Substitutions in a nanobody modeled against a carrier domain-containing protein

The target is a carrier domain-containing protein with this sequence: MPENAELRKVADFLATQPAAAEVTYDDLTRAKTREELGISSLNMILILVNYLKEHTGGTVALKPEWVSRLNDVEGILSVFREIDRESRTAASA

The starting nanobody, numbered sequentially along its chain like the target, is: QVQLQESGGGLVQPGGSLRLSCAASGTIAGIRRIGWYRQAPGKERELVASISSRGRTFYAESVEGRFTISRDNVKNTLYLQMNSLKPEDTAMYYCRDVFSDSWGQGTQVTVSS

Structure prediction before any mutation:
Amino acid sequence: MPENAELRKVADFLATQPAAAEVTYDDLTRAKTREELGISSLNMILILVNYLKEHTGGTVALKPEWVSRLNDVEGILSVFREIDRESRTAASA
Amino acid sequence: QVQLQESGGGLVQPGGSLRLSCAASGTIAGIRRIGWYRQAPGKERELVASISSRGRTFYAESVEGRFTISRDNVKNTLYLQMNSLKPEDTAMYYCRDVFSDSWGQGTQVTVSS
Repeated sequence: MPENAELRKVADFLATQPAAAEVTYDDLTRAKTREELGISSLNMILILVNYLKEHTGGTVALKPEWVSRLNDVEGILSVFREIDRESRTAASA
Repeated sequence: QVQLQESGGGLVQPGGSLRLSCAASGTIAGIRRIGWYRQAPGKERELVASISSRGRTFYAESVEGRFTISRDNVKNTLYLQMNSLKPEDTAMYYCRDVFSDSWGQGTQVTVSS
């Protein structure tokens, strides 16, 4: 099966995070919720903060609306996608 | 396919303890994450606790500090120690591979005075 490049990117980042290091690409294709990945809500927020620092250099701030979308895998992917899009816009400016 | 059988449920008073067991028909060592779900009447099933093949635990906020999950890969058994039980813990408890599509019959836990 061809891998989903977006999912692979998220899996690779999660592998760098202590609270999510054992989560794999395959887990992301099968899990529906963050809890099924074994990641607490606090740890998922911390992971998101780390992503913002590493991929935007701190130019994109955490939005409160993102926190409510971190309960399922589709929501998590959508937030990462949005950060990537905003990072490109901020870099161009 | 590993078959999982829940046991250890019962009737207890608030503040009491129970230990649930989940016996496997085969090896559980290769199951990446195995856990306990529960379903109270009229509610959706919820993940209560899970443990990964590397031993990392996850607990729902409602049970953290009161419940302890453990696995014995030699005996192919998963355990849930439930302390300080509350009426809100009343539910059918299920053990399963978190990524499985199937459910067992479960074991009933009833916390009532």

All structures here are computer models, and the binding outcomes drawn from them are predictions, not measurements.

The first design carries V98I/F99L in the nanobody's CDR3. Originally, Val98 packs against target Glu36, and Phe99 against target Asp27, Arg30 and Ala31. Predicted affinity is essentially unchanged, so the starting sequence remains the baseline. Ile98 and Leu99 keep the same partners, and nanobody Arg96 gains a salt bridge to Glu36. These hydrophobic side chains appear to fill much the same roles as the old ones.

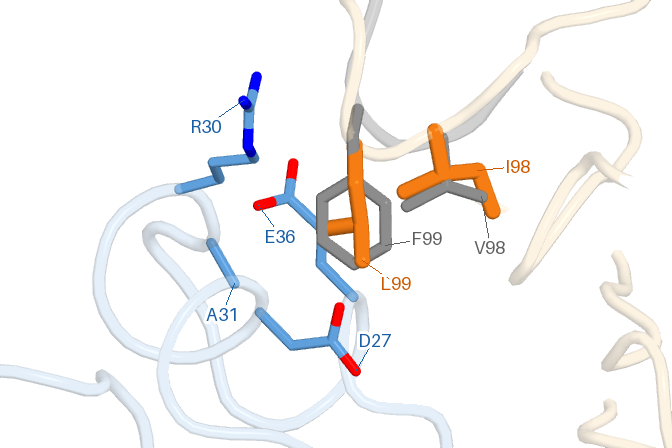
V98I/F99L beside target Asp27, Arg30, Ala31 and Glu36, with old side chains in gray, new ones in orange and target residues in blue. Only one of the repeated predictions is pictured each time, with dashes for its possible hydrogen bonds; the text follows the consensus of the predictions, so the two can differ.

S52T/F99L pairs the same replacement of Phe99 with a change in CDR2, where Ser52 hydrogen-bonds to target Glu22. The calculation favors this design, which becomes the baseline. Thr52 keeps the hydrogen bond and also packs against Glu22, plausibly through its added methyl group. Leu99 gains a backbone hydrogen bond to target Arg30, and nanobody Arg33 moves its salt bridge from Glu22 to target Asp27. Any of these could contribute.

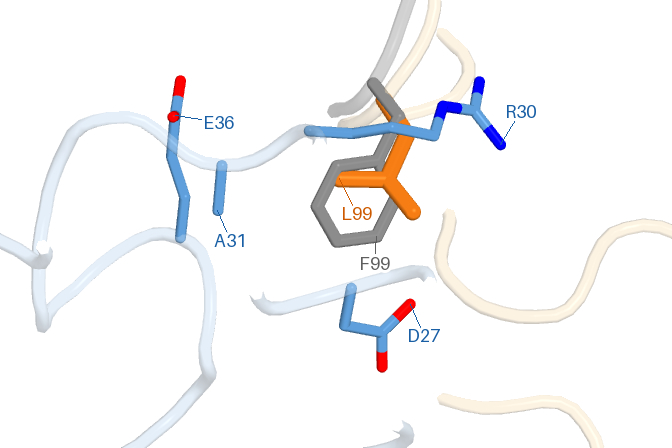
F99L with target Asp27, Arg30, Ala31 and Glu36.

F58Y/L99P alters Phe58 in CDR2, which rests on target Glu35 and Gly38, together with the newly installed Leu99. Predicted affinity decreases sharply, and the baseline is kept. The model cannot place this nanobody with confidence, so no new contacts can be assigned. Proline restricts the backbone and lacks an amide hydrogen, which may disrupt CDR3, while the tyrosine hydroxyl may fit poorly against the target.

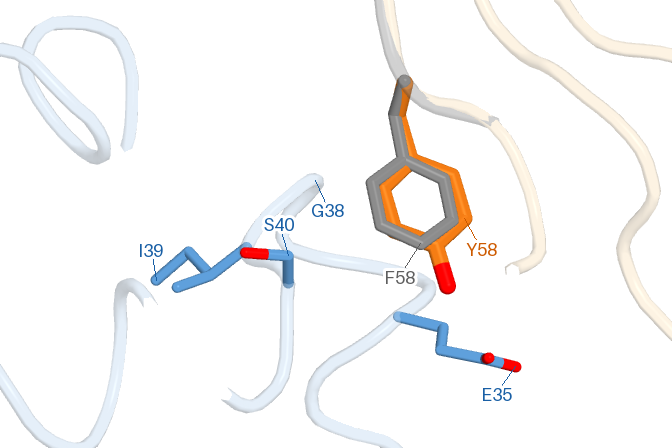
F58Y laid onto the baseline pose, near target Glu35, Gly38, Ile39 and Ser40.

In T52S/S100T, Thr52 reverts to serine at target Glu22, and threonine replaces Ser100, a CDR3 residue that only grazes target Arg30. The pair is strongly disfavored by the calculation. Ser52 retains the hydrogen bond but not the packing, and Thr100 makes no persistent contact. Nanobody Arg56 gains a hydrogen bond to the backbone of target Leu37, but Arg33 loses its salt bridge to Asp27. The threonine at 52 may therefore help to organize nearby contacts.

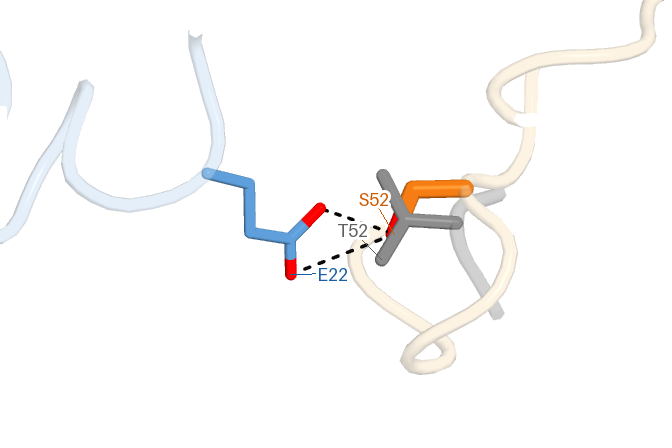
T52S beside target Glu22.

R32S/R56Y replaces two arginines. Arg32 in CDR1 forms a salt bridge with target Asp27 and a hydrogen bond to the backbone of target Glu22, while Arg56 in CDR2 packs against Glu22 and pairs with its charge. The result is a large decrease in predicted affinity, with no reliable pose. Removing two positive charges at once from an interface with acidic residues is a plausible cause, although their shares cannot be separated.

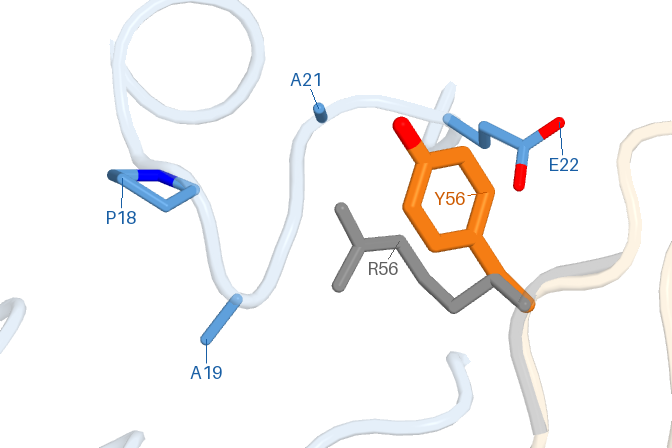
R56Y laid onto the baseline pose, near target Pro18, Ala19, Ala21 and Glu22.

The next design is G30S/R54K. Gly30 in CDR1 has no steady contact with the target, whereas Arg54 in CDR2 packs against target Glu22 and forms a salt bridge with it. Predicted affinity increases, and both substitutions enter the baseline. Ser30 still makes no steady contact, and Lys54 keeps the packing without the salt bridge. The contacts do not explain the gain. Serine might make CDR1 less flexible than glycine does, but that is conjecture.

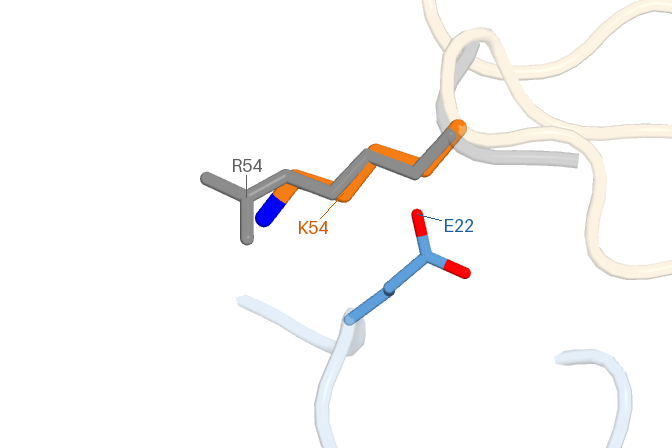
R54K beside target Glu22.

R56S/V98I shortens Arg56, which in this baseline bridges to target Glu22 and hydrogen-bonds to the backbone of target Pro18, and enlarges Val98 against target Glu36. This combination is favored by the calculation and is carried forward. Ser56 hydrogen-bonds to Glu22, and Ile98 still packs against Glu36. Elsewhere in the nanobody, Arg33 gains a hydrogen bond to the Glu22 backbone and Arg96 a salt bridge to Glu36, while Leu99 loses touch with target Ala31. A small hydroxyl side chain evidently can serve at 56, and the benefit may come from the neighboring arginines settling into better positions.

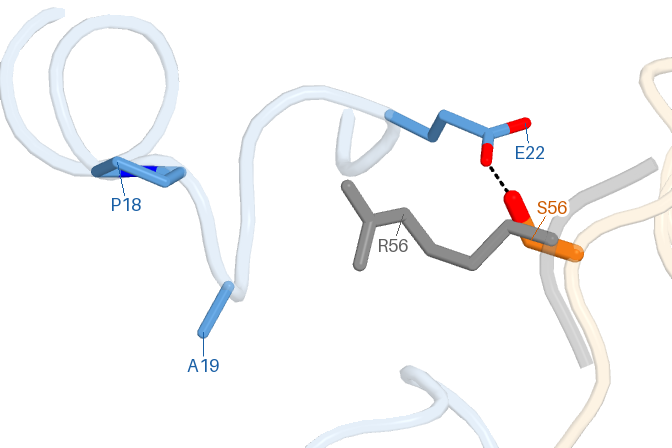
R56S with target Pro18, Ala19 and Glu22.

R32Y/L99N changes two residues that meet target Asp27. Arg32 forms a salt bridge with it, and Leu99 packs against it and target Arg30. Predicted affinity decreases greatly, leaving the baseline in place. Tyr32 packs against target Thr24 and hydrogen-bonds to the Glu22 backbone. Asn99 hydrogen-bonds to Asp27 and preserves the backbone bond to Arg30. These new contacts apparently do not repay the loss of a charge pair and of leucine's packing.

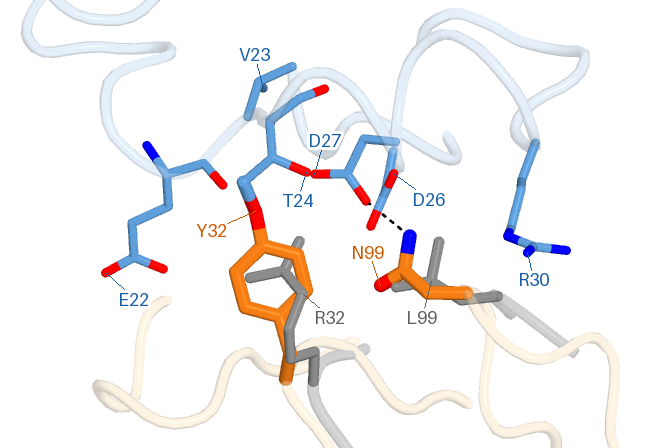
R32Y/L99N among target Glu22, Val23, Thr24, Asp26, Asp27 and Arg30.

With F58N/L99E, polar side chains replace Phe58, which now covers target Glu35, Gly38 and Ile39, and Leu99, which lies against target Asp27 and Arg30. The calculation strongly disfavors the design and finds no convincing complex. Asparagine cannot supply the broad surface of a phenyl ring. Glutamate could in principle pair with Arg30, but it would also bring a negative charge close to Asp27.

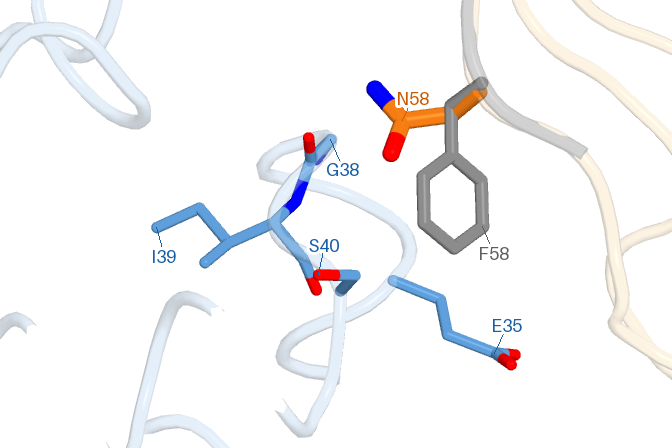
F58N laid onto the baseline pose, near target Glu35, Gly38, Ile39 and Ser40.

F58N/L99W removes the same phenyl ring from target Glu35, Gly38 and Ile39, this time with tryptophan taking Leu99's place at target Asp27 and Arg30. Again predicted affinity decreases steeply and the pose is uncertain. The substitution shared with the previous design casts suspicion on Asn58, though glutamate and the bulky tryptophan could each be unsuitable at 99 for separate reasons.

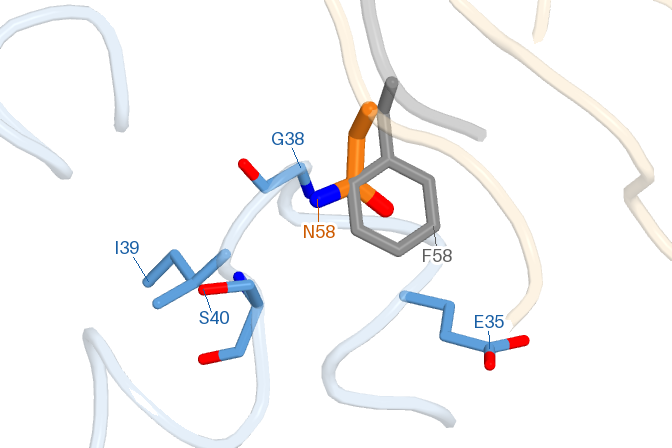
F58N with target Glu35, Gly38, Ile39 and Ser40.

T52H/R96K replaces Thr52, which both packs against and hydrogen-bonds to target Glu22, and Arg96 in CDR3, the salt-bridge partner of target Glu36. It is heavily disfavored by the calculation. His52 keeps only the packing, and Lys96, though still positive, makes no steady contact. Nanobody Leu99 regains target Ala31, but Arg33 loses its salt bridge to Asp27 and its hydrogen bonds to the backbones of Glu22 and Leu37. The imidazole may disturb that network, and lysine may lack the reach or geometry of arginine.

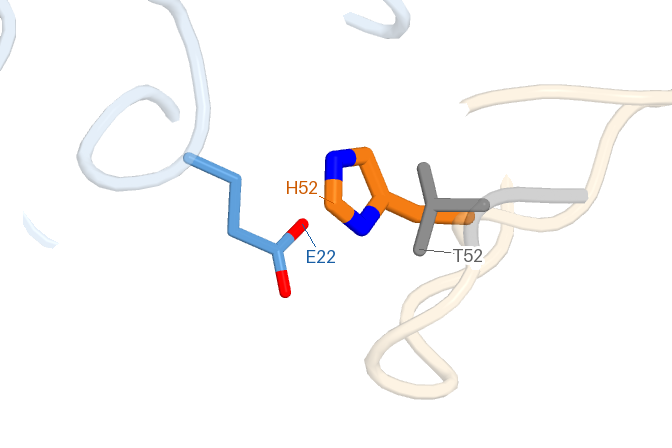
T52H beside target Glu22.

R33E/L99I reverses a charge in CDR1 and swaps Leu99, at target Asp27 and Arg30, for its isomer. Arg33 forms a salt bridge with Asp27, packs against it and target Leu37, and hydrogen-bonds to the backbones of target Glu22 and Leu37. A large decrease in predicted affinity follows, and no dependable pose emerges. Glutamate would be expected to repel Asp27 and cannot donate those hydrogen bonds. It is the likelier cause, but the different branching of isoleucine may also matter.

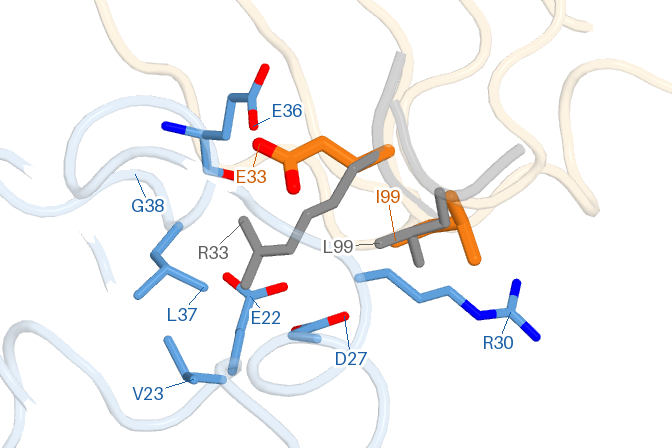
R33E/L99I laid onto the baseline pose, among target Glu22, Val23, Asp27, Arg30, Glu36, Leu37 and Gly38.

S56T/R96L adds a methyl group to Ser56, which hydrogen-bonds to target Glu22, and removes the charge that Arg96 presents to target Glu36. The calculation disfavors this design, and the baseline stands. Thr56 preserves the hydrogen bond, but Leu96 has no lasting contact with the target. Nanobody Leu99 picks up target Ala31, while Arg33 stops packing against target Leu37. As with lysine at 96, the missing salt bridge is a likely contributor.

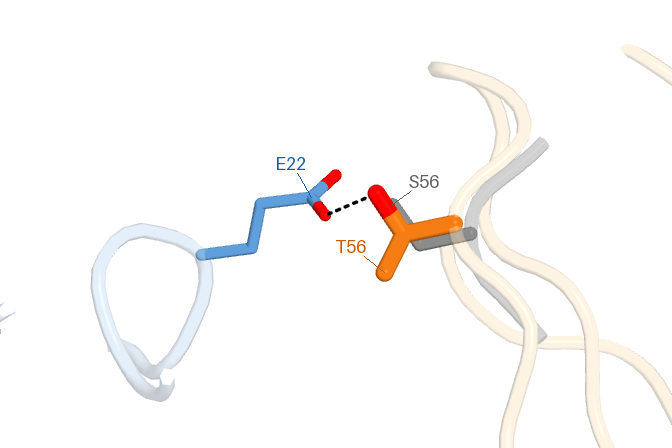
S56T beside target Glu22.

Both substitutions in S56P/F58S fall in CDR2, at the serine bonded to target Glu22 and the phenylalanine covering target Glu35, Gly38 and Ile39. Predicted affinity decreases markedly, and the model settles on no clear binding mode. Proline has no hydroxyl to offer Glu22 and may bend the loop, while serine at 58 would leave most of the ring's footprint uncovered.

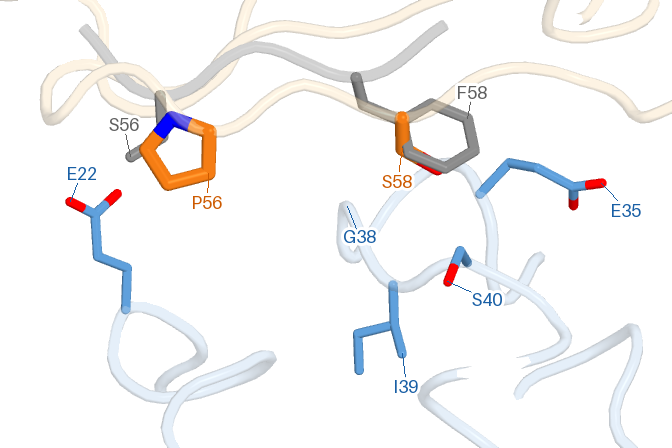
S56P/F58S with target Glu22, Glu35, Gly38, Ile39 and Ser40.

T52R/F58L puts a long, positive side chain where Thr52 meets target Glu22, and an aliphatic one where Phe58 meets target Glu35, Gly38 and Ile39. The design is strongly disfavored by the calculation, with no trustworthy pose. Arginine complements the charge of Glu22 but may be too large for this position. Leucine is hydrophobic but may be a poor stand-in for a flat ring lying over a glycine.

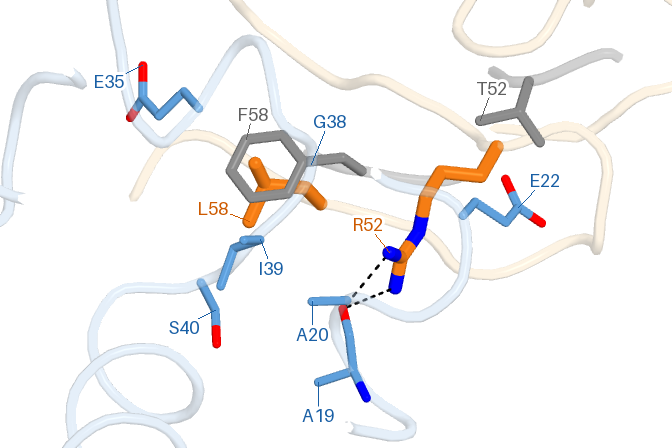
T52R/F58L with target Ala19, Ala20, Glu22, Glu35, Gly38, Ile39 and Ser40.

R33E/F58Y combines the charge reversal at Arg33, the partner of target Glu22, Asp27 and Leu37, with a hydroxyl on Phe58 beside target Glu35, Gly38 and Ile39. Predicted affinity decreases by a wide margin, and the complex cannot be modeled confidently. Repulsion between Glu33 and Asp27 could account for this. Both appearances of Tyr58 come with a potentially disruptive partner, so its own effect is unresolved.

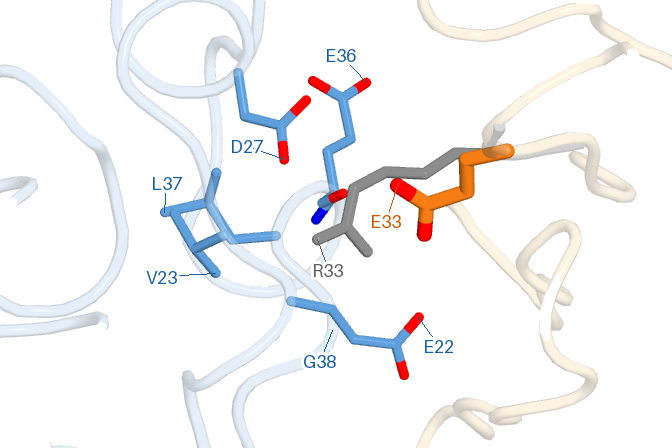
R33E laid onto the baseline pose, near target Glu22, Val23, Asp27, Glu36, Leu37 and Gly38.

T52F/I98T trades the hydroxyl that Thr52 offers target Glu22 for an aromatic ring, and makes Ile98, which packs against target Glu36, smaller and more polar. The calculation strongly disfavors the pair and yields no credible pose. Phenylalanine cannot make the side-chain hydrogen bond and, like histidine and arginine, probably crowds position 52. Reduced packing at 98 may add to the cost.

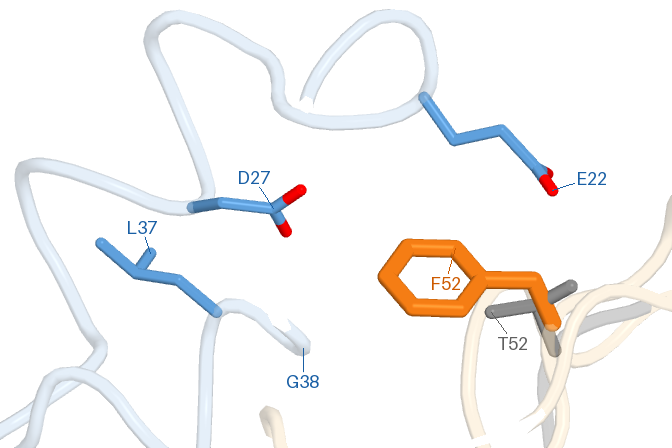
T52F with target Glu22, Asp27, Leu37 and Gly38.

T52S/L99Y removes the methyl group from Thr52 at target Glu22 and enlarges Leu99 at target Asp27 and Arg30. Predicted affinity decreases, and neither substitution is kept. Tyr99 retains leucine's contacts, adds packing against target Ala31 and Leu37, and hydrogen-bonds to the backbone of target Glu36. Ser52, however, keeps only its hydrogen bond, and nanobody Arg33 loses its salt bridge to Asp27 and both hydrogen bonds to the target backbone. That salt bridge also vanished with the earlier T52S, suggesting that threonine supports Arg33 and that added contacts at 99 do not compensate.

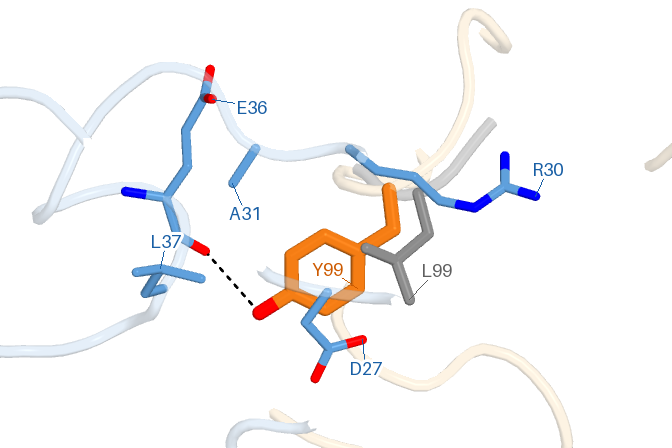
L99Y with target Asp27, Arg30, Ala31, Glu36 and Leu37.

The best design overall is the baseline reached with R56S/V98I. It differs from the start by G30S/S52T/R54K/R56S/V98I/F99L, has a confidently modeled interface, and is far higher in predicted affinity.

Its sequence is: QVQLQESGGGLVQPGGSLRLSCAASGTIASIRRIGWYRQAPGKERELVASITSKGSTFYAESVEGRFTISRDNVKNTLYLQMNSLKPEDTAMYYCRDILSDSWGQGTQVTVSS

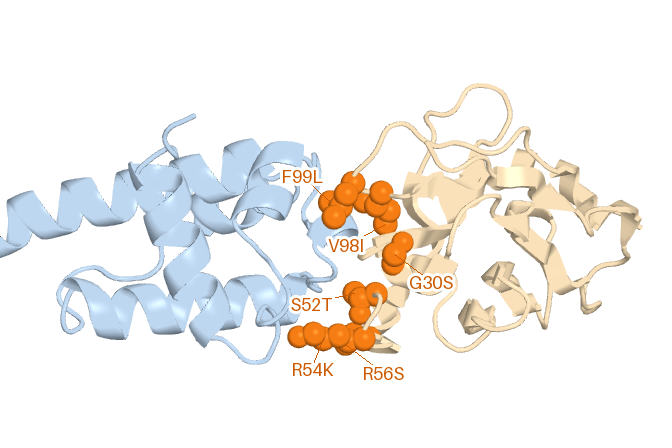
The final complex, with the target in pale blue, the nanobody in pale orange and side chains that differ from the start as orange spheres.

The predictions favor a binder that meets this target's acidic residues with well-placed arginines and small hydroxyl side chains. Nanobody Arg32 and Arg33 pair with target Asp27, and Arg33 also holds the backbone at target Glu22 and Leu37. Nanobody Arg96 pairs with target Glu36, which also receives a hydrogen bond from framework Tyr37. Around target Glu22, the preferred arrangement is hydrogen bonds from nanobody Thr52 and Ser56, with Lys54 packed alongside.

The favored packing comes from nanobody Phe58 over target Glu35, Gly38 and Ile39, framework Leu47 against Glu35, Ile98 against Glu36, and Leu99 against Asp27 and Arg30. Phenylalanine at 99 and valine at 98 also appear workable.

The calculations argue against reversing the charge at nanobody position 33, replacing Arg32, Arg96 or Phe58, making 52 larger or smaller than threonine, putting proline at 56 or 99, or putting asparagine or glutamate at 99. Because every substitution was made as part of a pair, these preferences are inferences, and they are firmest where the same pattern recurs across designs.